Designing a minibinder against an Actinomycetes DUF6879 protein

Let's begin with a tyrosine. It sits beside an arginine in a loop of our target, a DUF6879 domain-containing protein from Actinomycetes, and from there the site spreads across strands and loops to a helix. Our binder has 82 residues. Every structure and every mutation's effect comes from prediction, and nothing here is measured.

The target sequence: MKPKAPSFDELLDSARYSAVHLEMRDTYAVREEEDDVAMWHAGKWTHDHAREALADWFSLVSRTVKRGVTIRRARLVSEPVSEYVRFEHFTTPLNIEAGEDVRWLPRRLALGIPLPAADFWLIDARLVRFNLFSGDGDAVEPELSDDPTIASLCASAFEAVWQKAIVHEDYQF

The starting binder: RKYEEFDEEDLEILYNIILATVLAFRDNGGDKELYLSEEEEPDFESEDEFLEFLVKRTLDEDGIDFEDNEEVQELYEKIMNR

That tyrosine is the target's Y17, and its neighbour is R16. The binder's first helix runs from this pair toward the target's S156, while its second helix lies by the target's R72 and Q163. Each trial mutates the binder and compares the result with the best design so far, which we call the reference.

Trial 1. Seemingly, the F6M, N28M variant's predicted affinity is lower than the reference's. In the first helix, N28 hydrogen-bonds to the target's S156, whereas methionine only packs against S156 and P114. Loop residue 6 loses its faint touch on target Y17, and the binder's backbone hydrogen bonds to target S152 and K164 disappear. The new packing may not repay these losses.

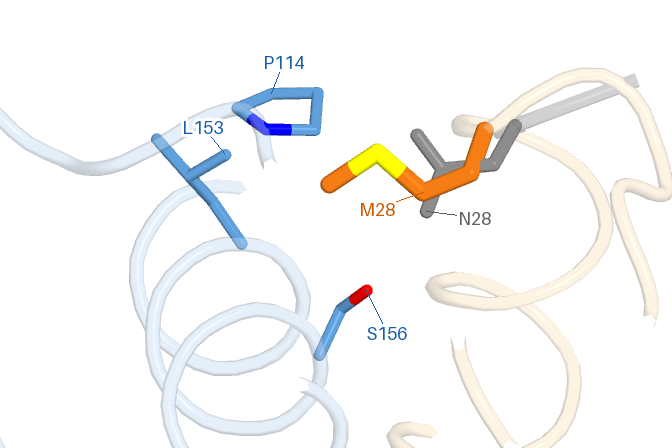
N28M beside target P114, L153 and S156, with the old side chain gray, the new one orange and target residues blue. The close-ups each come from a single predicted structure, whose polar contacts are dashed; the text goes by what most predictions agree on, which may be fewer bonds.

Trial 2. With Y3L, D7Q, E9K and L14I included, the binder is predicted to underperform the reference. No reliable pose emerges, so we reason from the old contacts. D7 and E9 form salt bridges with target R16, L14 rests on target Y17, and Y3 has no steady partner. Neutralizing one acid and reversing the other plausibly spoils the pairing with that arginine.

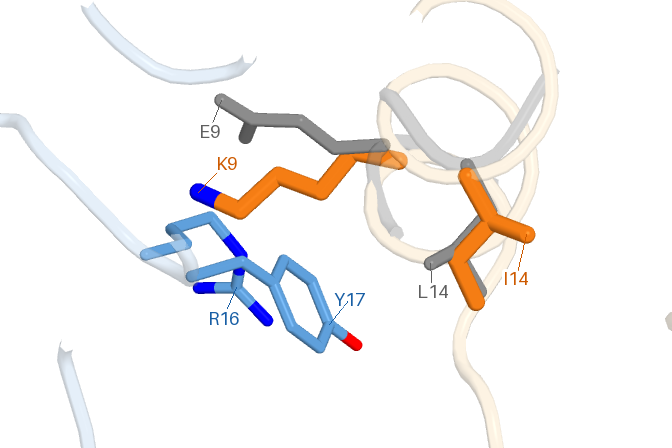
E9K and L14I near target R16 and Y17.

Trial 3. E61R and D62G: a probable impairment of predicted binding. In the reference's second helix, E61 forms a salt bridge with target R72 but sits near the like-charged E159, and D62 hydrogen-bonds to target S18. Glycine removes that side chain and can loosen a helix. The variant cannot be placed with confidence, and we cannot separate the two mutations.

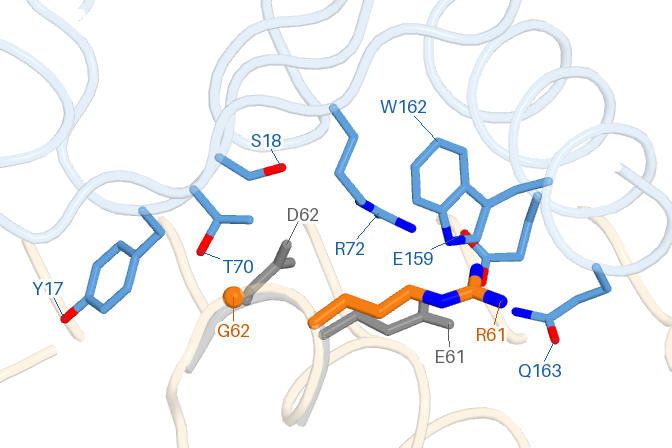
E61R and D62G laid onto the earlier pose, near target S18, R72 and E159.

Trial 4. The A20T, G63D variant's computed affinity appears far lower than the reference's. A20, in the first helix, only grazes target A125, S152 and A155, and loop residue G63 grazes target T70. Both positions may have little room for a larger, polar side chain, though without a dependable pose that remains a guess.

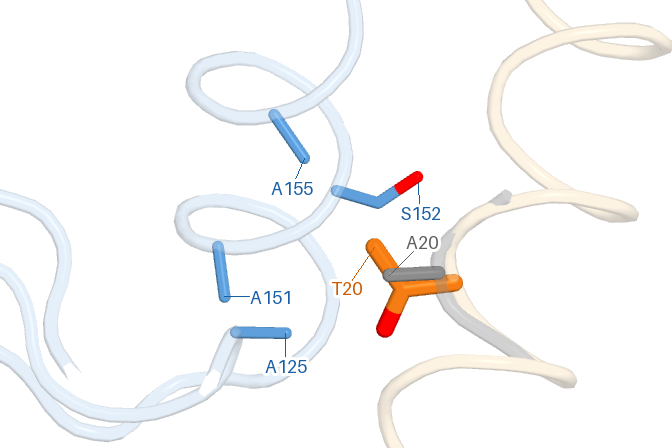
A20T laid onto the earlier pose, near target A125, S152 and A155.

Trial 5. Carrying N16D and R57Y, the binder is expected to fall far short of the reference. R57, in the second helix, packs against target Q163 and hydrogen-bonds to it, which a rigid tyrosine may not reproduce. N16D puts a negative charge near the target's acidic D124. Either could matter, and the model offers no trustworthy arrangement to inspect.

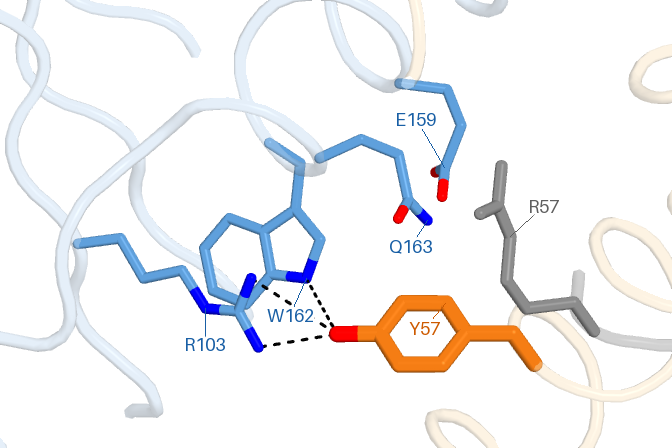
R57Y near target E159, W162 and Q163.

Trial 6. I17E, D27I, Y35F and E61R: a large improvement in predicted binding. The pose shifts. Where D27 had no steady contact, isoleucine packs against target I113, P114, S156 and A160, a largely nonpolar patch. R61 trades the salt bridge with target R72 for one with E159, although it stays close to R72's positive charge. F35 moves from target S156 and A160 to Q163, and E17 only brushes the surface. The binder's E9 gains a salt bridge to target R126 and its N16 a hydrogen bond to the backbone of A125, while hydrogen bonds to S152 and S156 go.

Notice that E61R also appears in trial 3, so its company seems to matter. No mutation earns the credit alone, and all four are carried into the new reference.

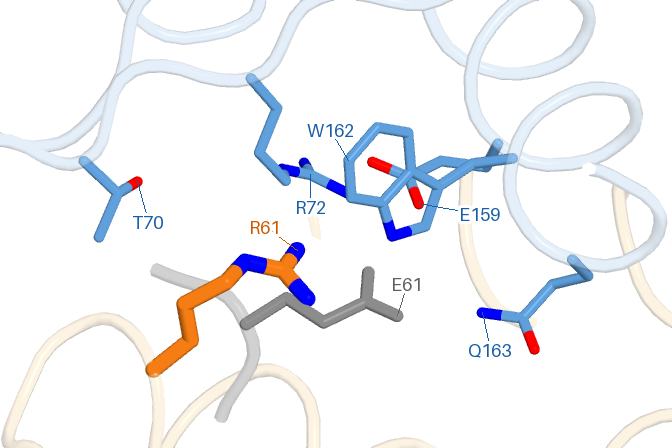
E61R among target T70, R72, E159 and Q163.

Trial 7. Seemingly, the A24P, I27A variant's modelled affinity is far below the reference's. Alanine at 27 loses steady contact with the nonpolar patch. Residue 24 moves from target E159 and A160 to S156, and the binder's N16 loses its hydrogen bond. Proline tends to bend a helix, so both shape and packing may suffer.

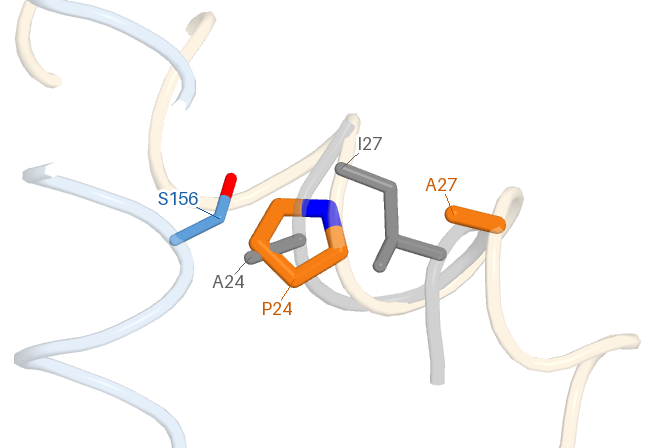
I27A and A24P near target S156, with the old binder laid onto the new pose.

Trial 8. With A24V, I27K, L34H and R61N, the binder is predicted to trail the reference badly. No convincing pose is found. Lysine brings charge to the patch that I27 covers, and asparagine cannot keep R61's salt bridge to target E159. Valine may crowd target E159 and A160, while histidine replaces the loop leucine resting on target K164.

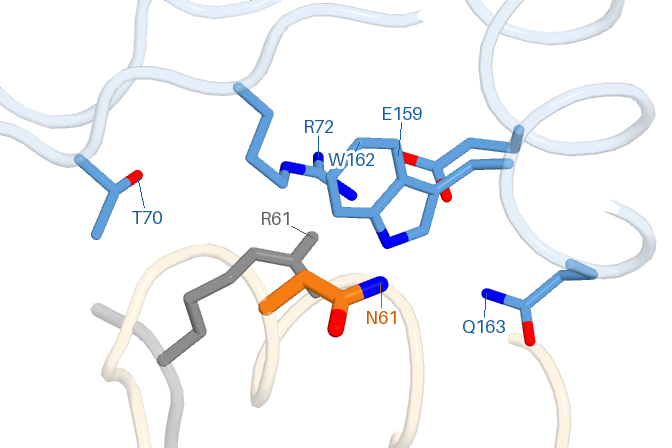
R61N near target T70, R72 and E159.

Trial 9. I27A and R61A: a large impairment of computed binding. A27 only skims target G112, P114 and A160. A61 skims target T70, with no salt bridge to E159. With no proline involved this time, the result suggests that at least one of the two trimmed side chains matters a great deal.

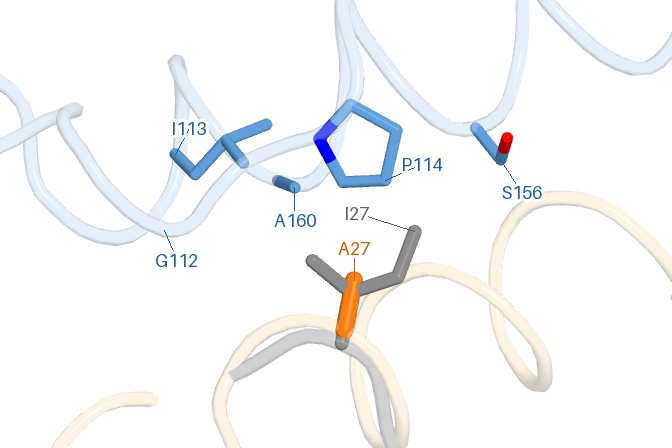
I27A beside target I113, P114, S156 and A160.

Trial 10. The E12Y, N16Q, N28F, L34V variant's predicted affinity looks far lower than the reference's. The reference's N16 and N28 hydrogen-bond to the backbone of target A125 and A160 respectively, E12 grazes target R126, and L34 rests on target K164. Glutamine may overshoot and phenylalanine may be too bulky, but the pose is too uncertain to tell.

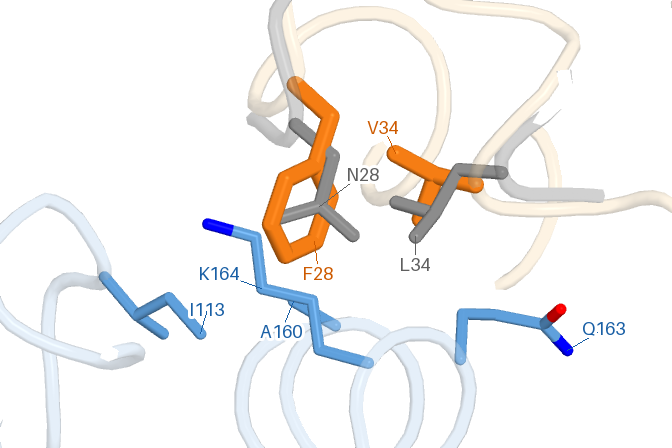
N28F and L34V laid onto the earlier pose, near target I113, A160, Q163 and K164.

Trial 11. With N28L and D62L included, the binder is expected to outbind the reference. L28 gives up the hydrogen bond to target A160 but extends its packing from A160 and K164 to I113 and Q163. L62 lies against target Y17 as the aspartate did, now with a nonpolar side chain that should suit the ring. Meanwhile, the binder's E17 settles against target A125, near the like-charged E159, and its L34 leaves K164. Better nonpolar coverage is a reasonable explanation, and both mutations join the reference.

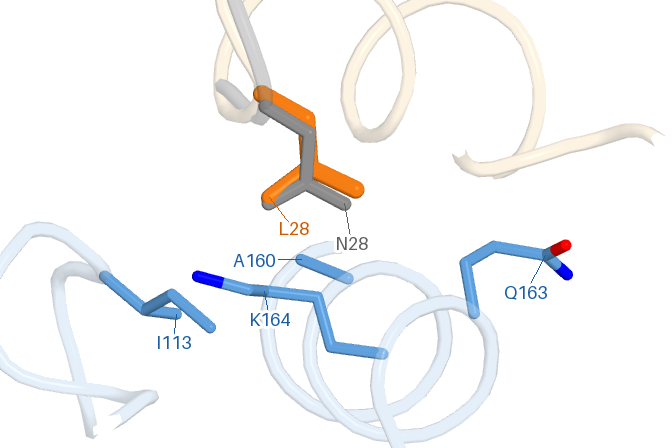
N28L among target I113, A160, Q163 and K164.

Trial 12. E9S, I13H, A20I and L28V: a steep drop in predicted binding. In the reference, E9 pairs with target R16 and R126, and I13 nestles among those arginines, Y17 and D124. Serine removes the charge and histidine makes the packing more polar. Isoleucine may crowd target A155, and valine has less reach than L28. These are inferences, since the variant has no reliable pose.

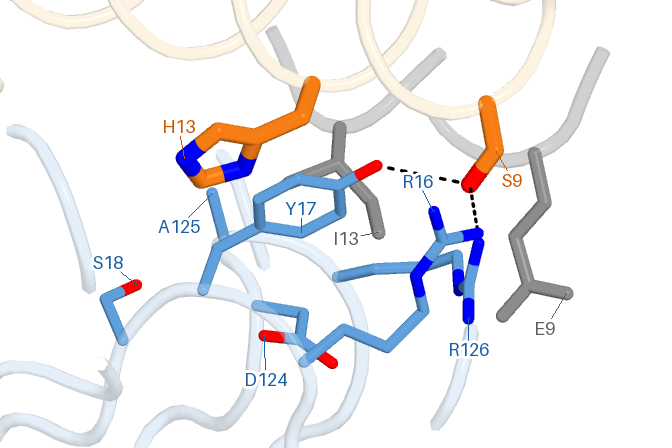
I13H and E9S near target R16, Y17, D124 and R126.

Trial 13. Seemingly, the F6N, E12Y, N16E, L62H variant's computed affinity is much lower than the reference's. Y12 gives up the salt bridge that E12 now makes with target R126, and E16 loses the hydrogen bond to target A125. Neither H62 nor N6 keeps steady contact with target Y17. The binder's E9, I13 and L14 also lose packing on R16 or Y17, so this whole end seems to loosen.

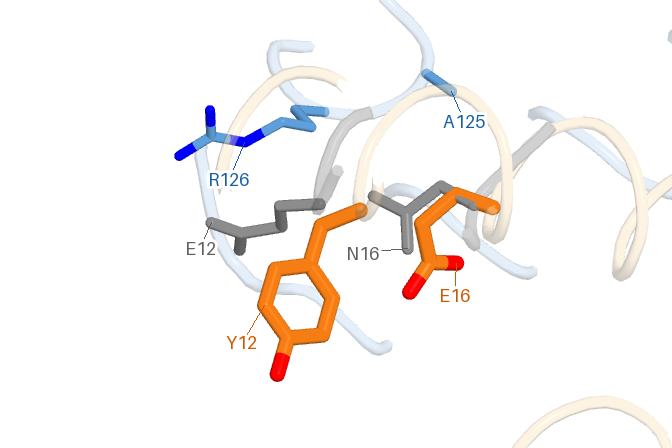
N16E and E12Y near target A125 and R126.

Trial 14. Given E17Y and I64V, the binder is predicted to underperform the reference by a wide margin. Its new tyrosine hydrogen-bonds to target S18, packs against S18, D124 and A125, and removes a negative charge near E159. The shorter V64, in a loop, slips to a faint touch on the target's Y17. That loss may count, but the contacts do not readily explain so large a drop.

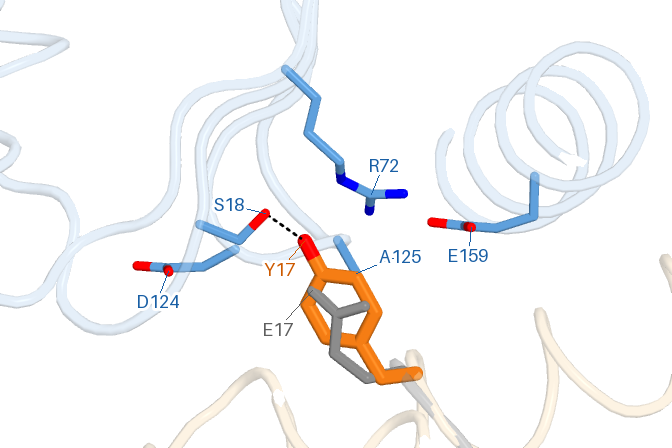
E17Y among target S18, D124, A125 and E159.

Trial 15. F6Q, E9S, E12K and L14M: a severe impairment of modelled binding. S9 manages a hydrogen bond to target R126, but the salt bridges from positions 9 and 12 are gone, and K12 brings a positive charge toward that arginine. M14 only grazes target Y17, Q6 drifts from it, and even the distant I27 loses some packing. As in trial 2, removing acids near the target's arginines looks costly.

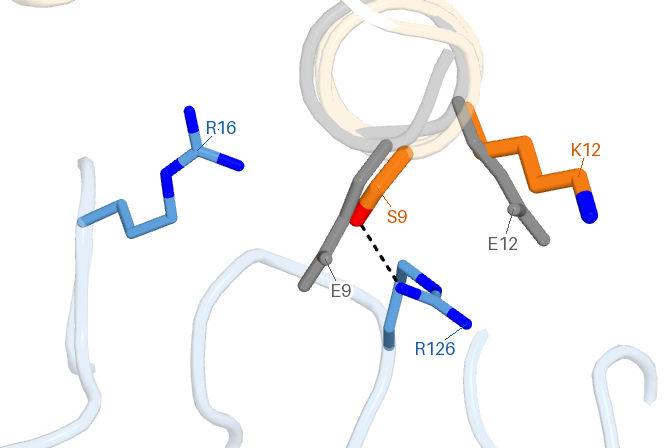
E9S and E12K near target R16 and R126.

Trial 16. The D10Y, E17D, L19A, L34V variant's expected affinity is far lower than the reference's. Y10 still packs on target Y17, but lacks D10's hydrogen bond to it and the salt bridge to R16. D17 retreats from target A125, A19 loses a slight touch on S152, and the binder's E12 loses its salt bridge. V34 gains packing on target Q163 and K164, apparently too little to compensate.

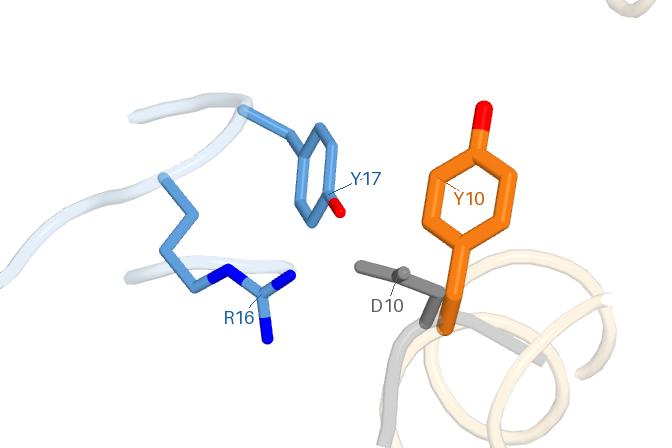
D10Y beside target R16 and Y17.

Trial 17. With E12D, L19Y, F35L and R57Q, the binder is predicted to fall well behind the reference. Aspartate keeps the charge but may not reach target R126, and leucine offers target Q163 less surface than F35. L19 and R57 make only glancing contacts to begin with. Lacking a credible pose, we cannot assign the loss.

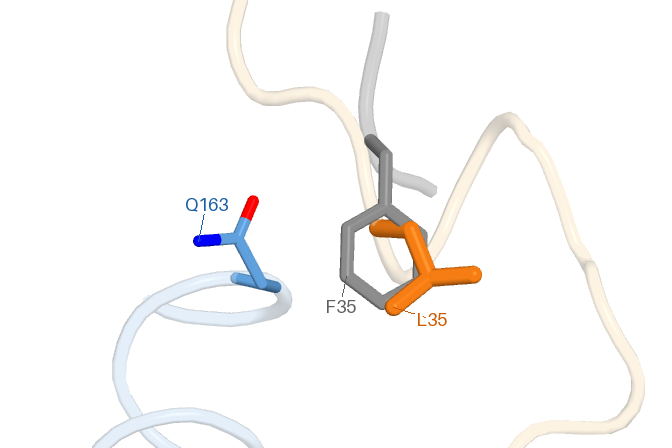
F35L laid onto the earlier pose, near target Q163.

Trial 18. D7Y, E12Q, A20Q and F35S: a large impairment of predicted binding. The model again cannot settle on a pose. The first two mutations remove acids that pair with target R16 and R126. Glutamine may not fit where A20 meets target A155, and serine removes the ring that rests on target Q163.

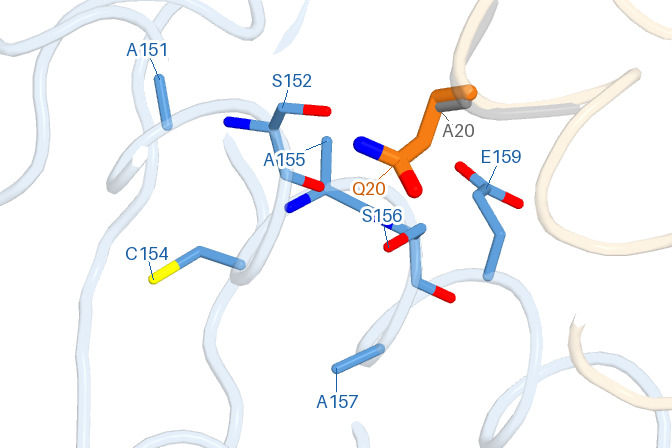
A20Q laid onto the earlier pose, near target S152, A155, S156 and E159.

The best design overall is the one from trial 11, carrying I17E, D27I, N28L, Y35F, E61R and D62L. It is predicted to bind far better than the start, and its interface is modelled with confidence.

The final binder: RKYEEFDEEDLEILYNEILATVLAFRILGGDKELFLSEEEEPDFESEDEFLEFLVKRTLDRLGIDFEDNEEVQELYEKIMNR

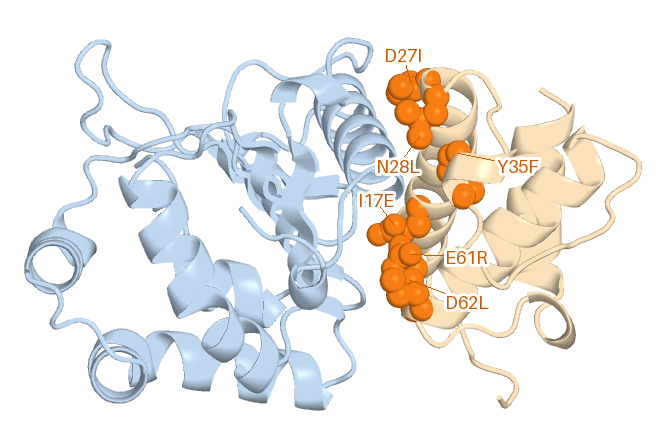
The final complex, with the target pale blue, the binder pale orange and side chains that differ from the start as orange spheres.

So what does this target want? Because the mutations come in groups, our answer rests on patterns. At one end of the first helix, the predictions favor acids at binder positions 7, 9, 10 and 12, facing target R16 and R126. Around target Y17 they favor aliphatic side chains at 13, 14, 62 and 64, with asparagine at 16 reaching the backbone of target A125.

Farther along, they favor alanines at 20 and 24, close against the target's helix, and isoleucine at 27 with leucine at 28 over the patch around target I113 and A160. Phenylalanine at 35 rests on target Q163, and in this pose arginine at 61 pairs with target E159.

The predictions argue against neutralizing or reversing the acids, enlarging the alanines, putting proline in the first helix, and making position 27 small or charged. Above all, they favor keeping both ends engaged: the charge pairs at one and the nonpolar packing at the other.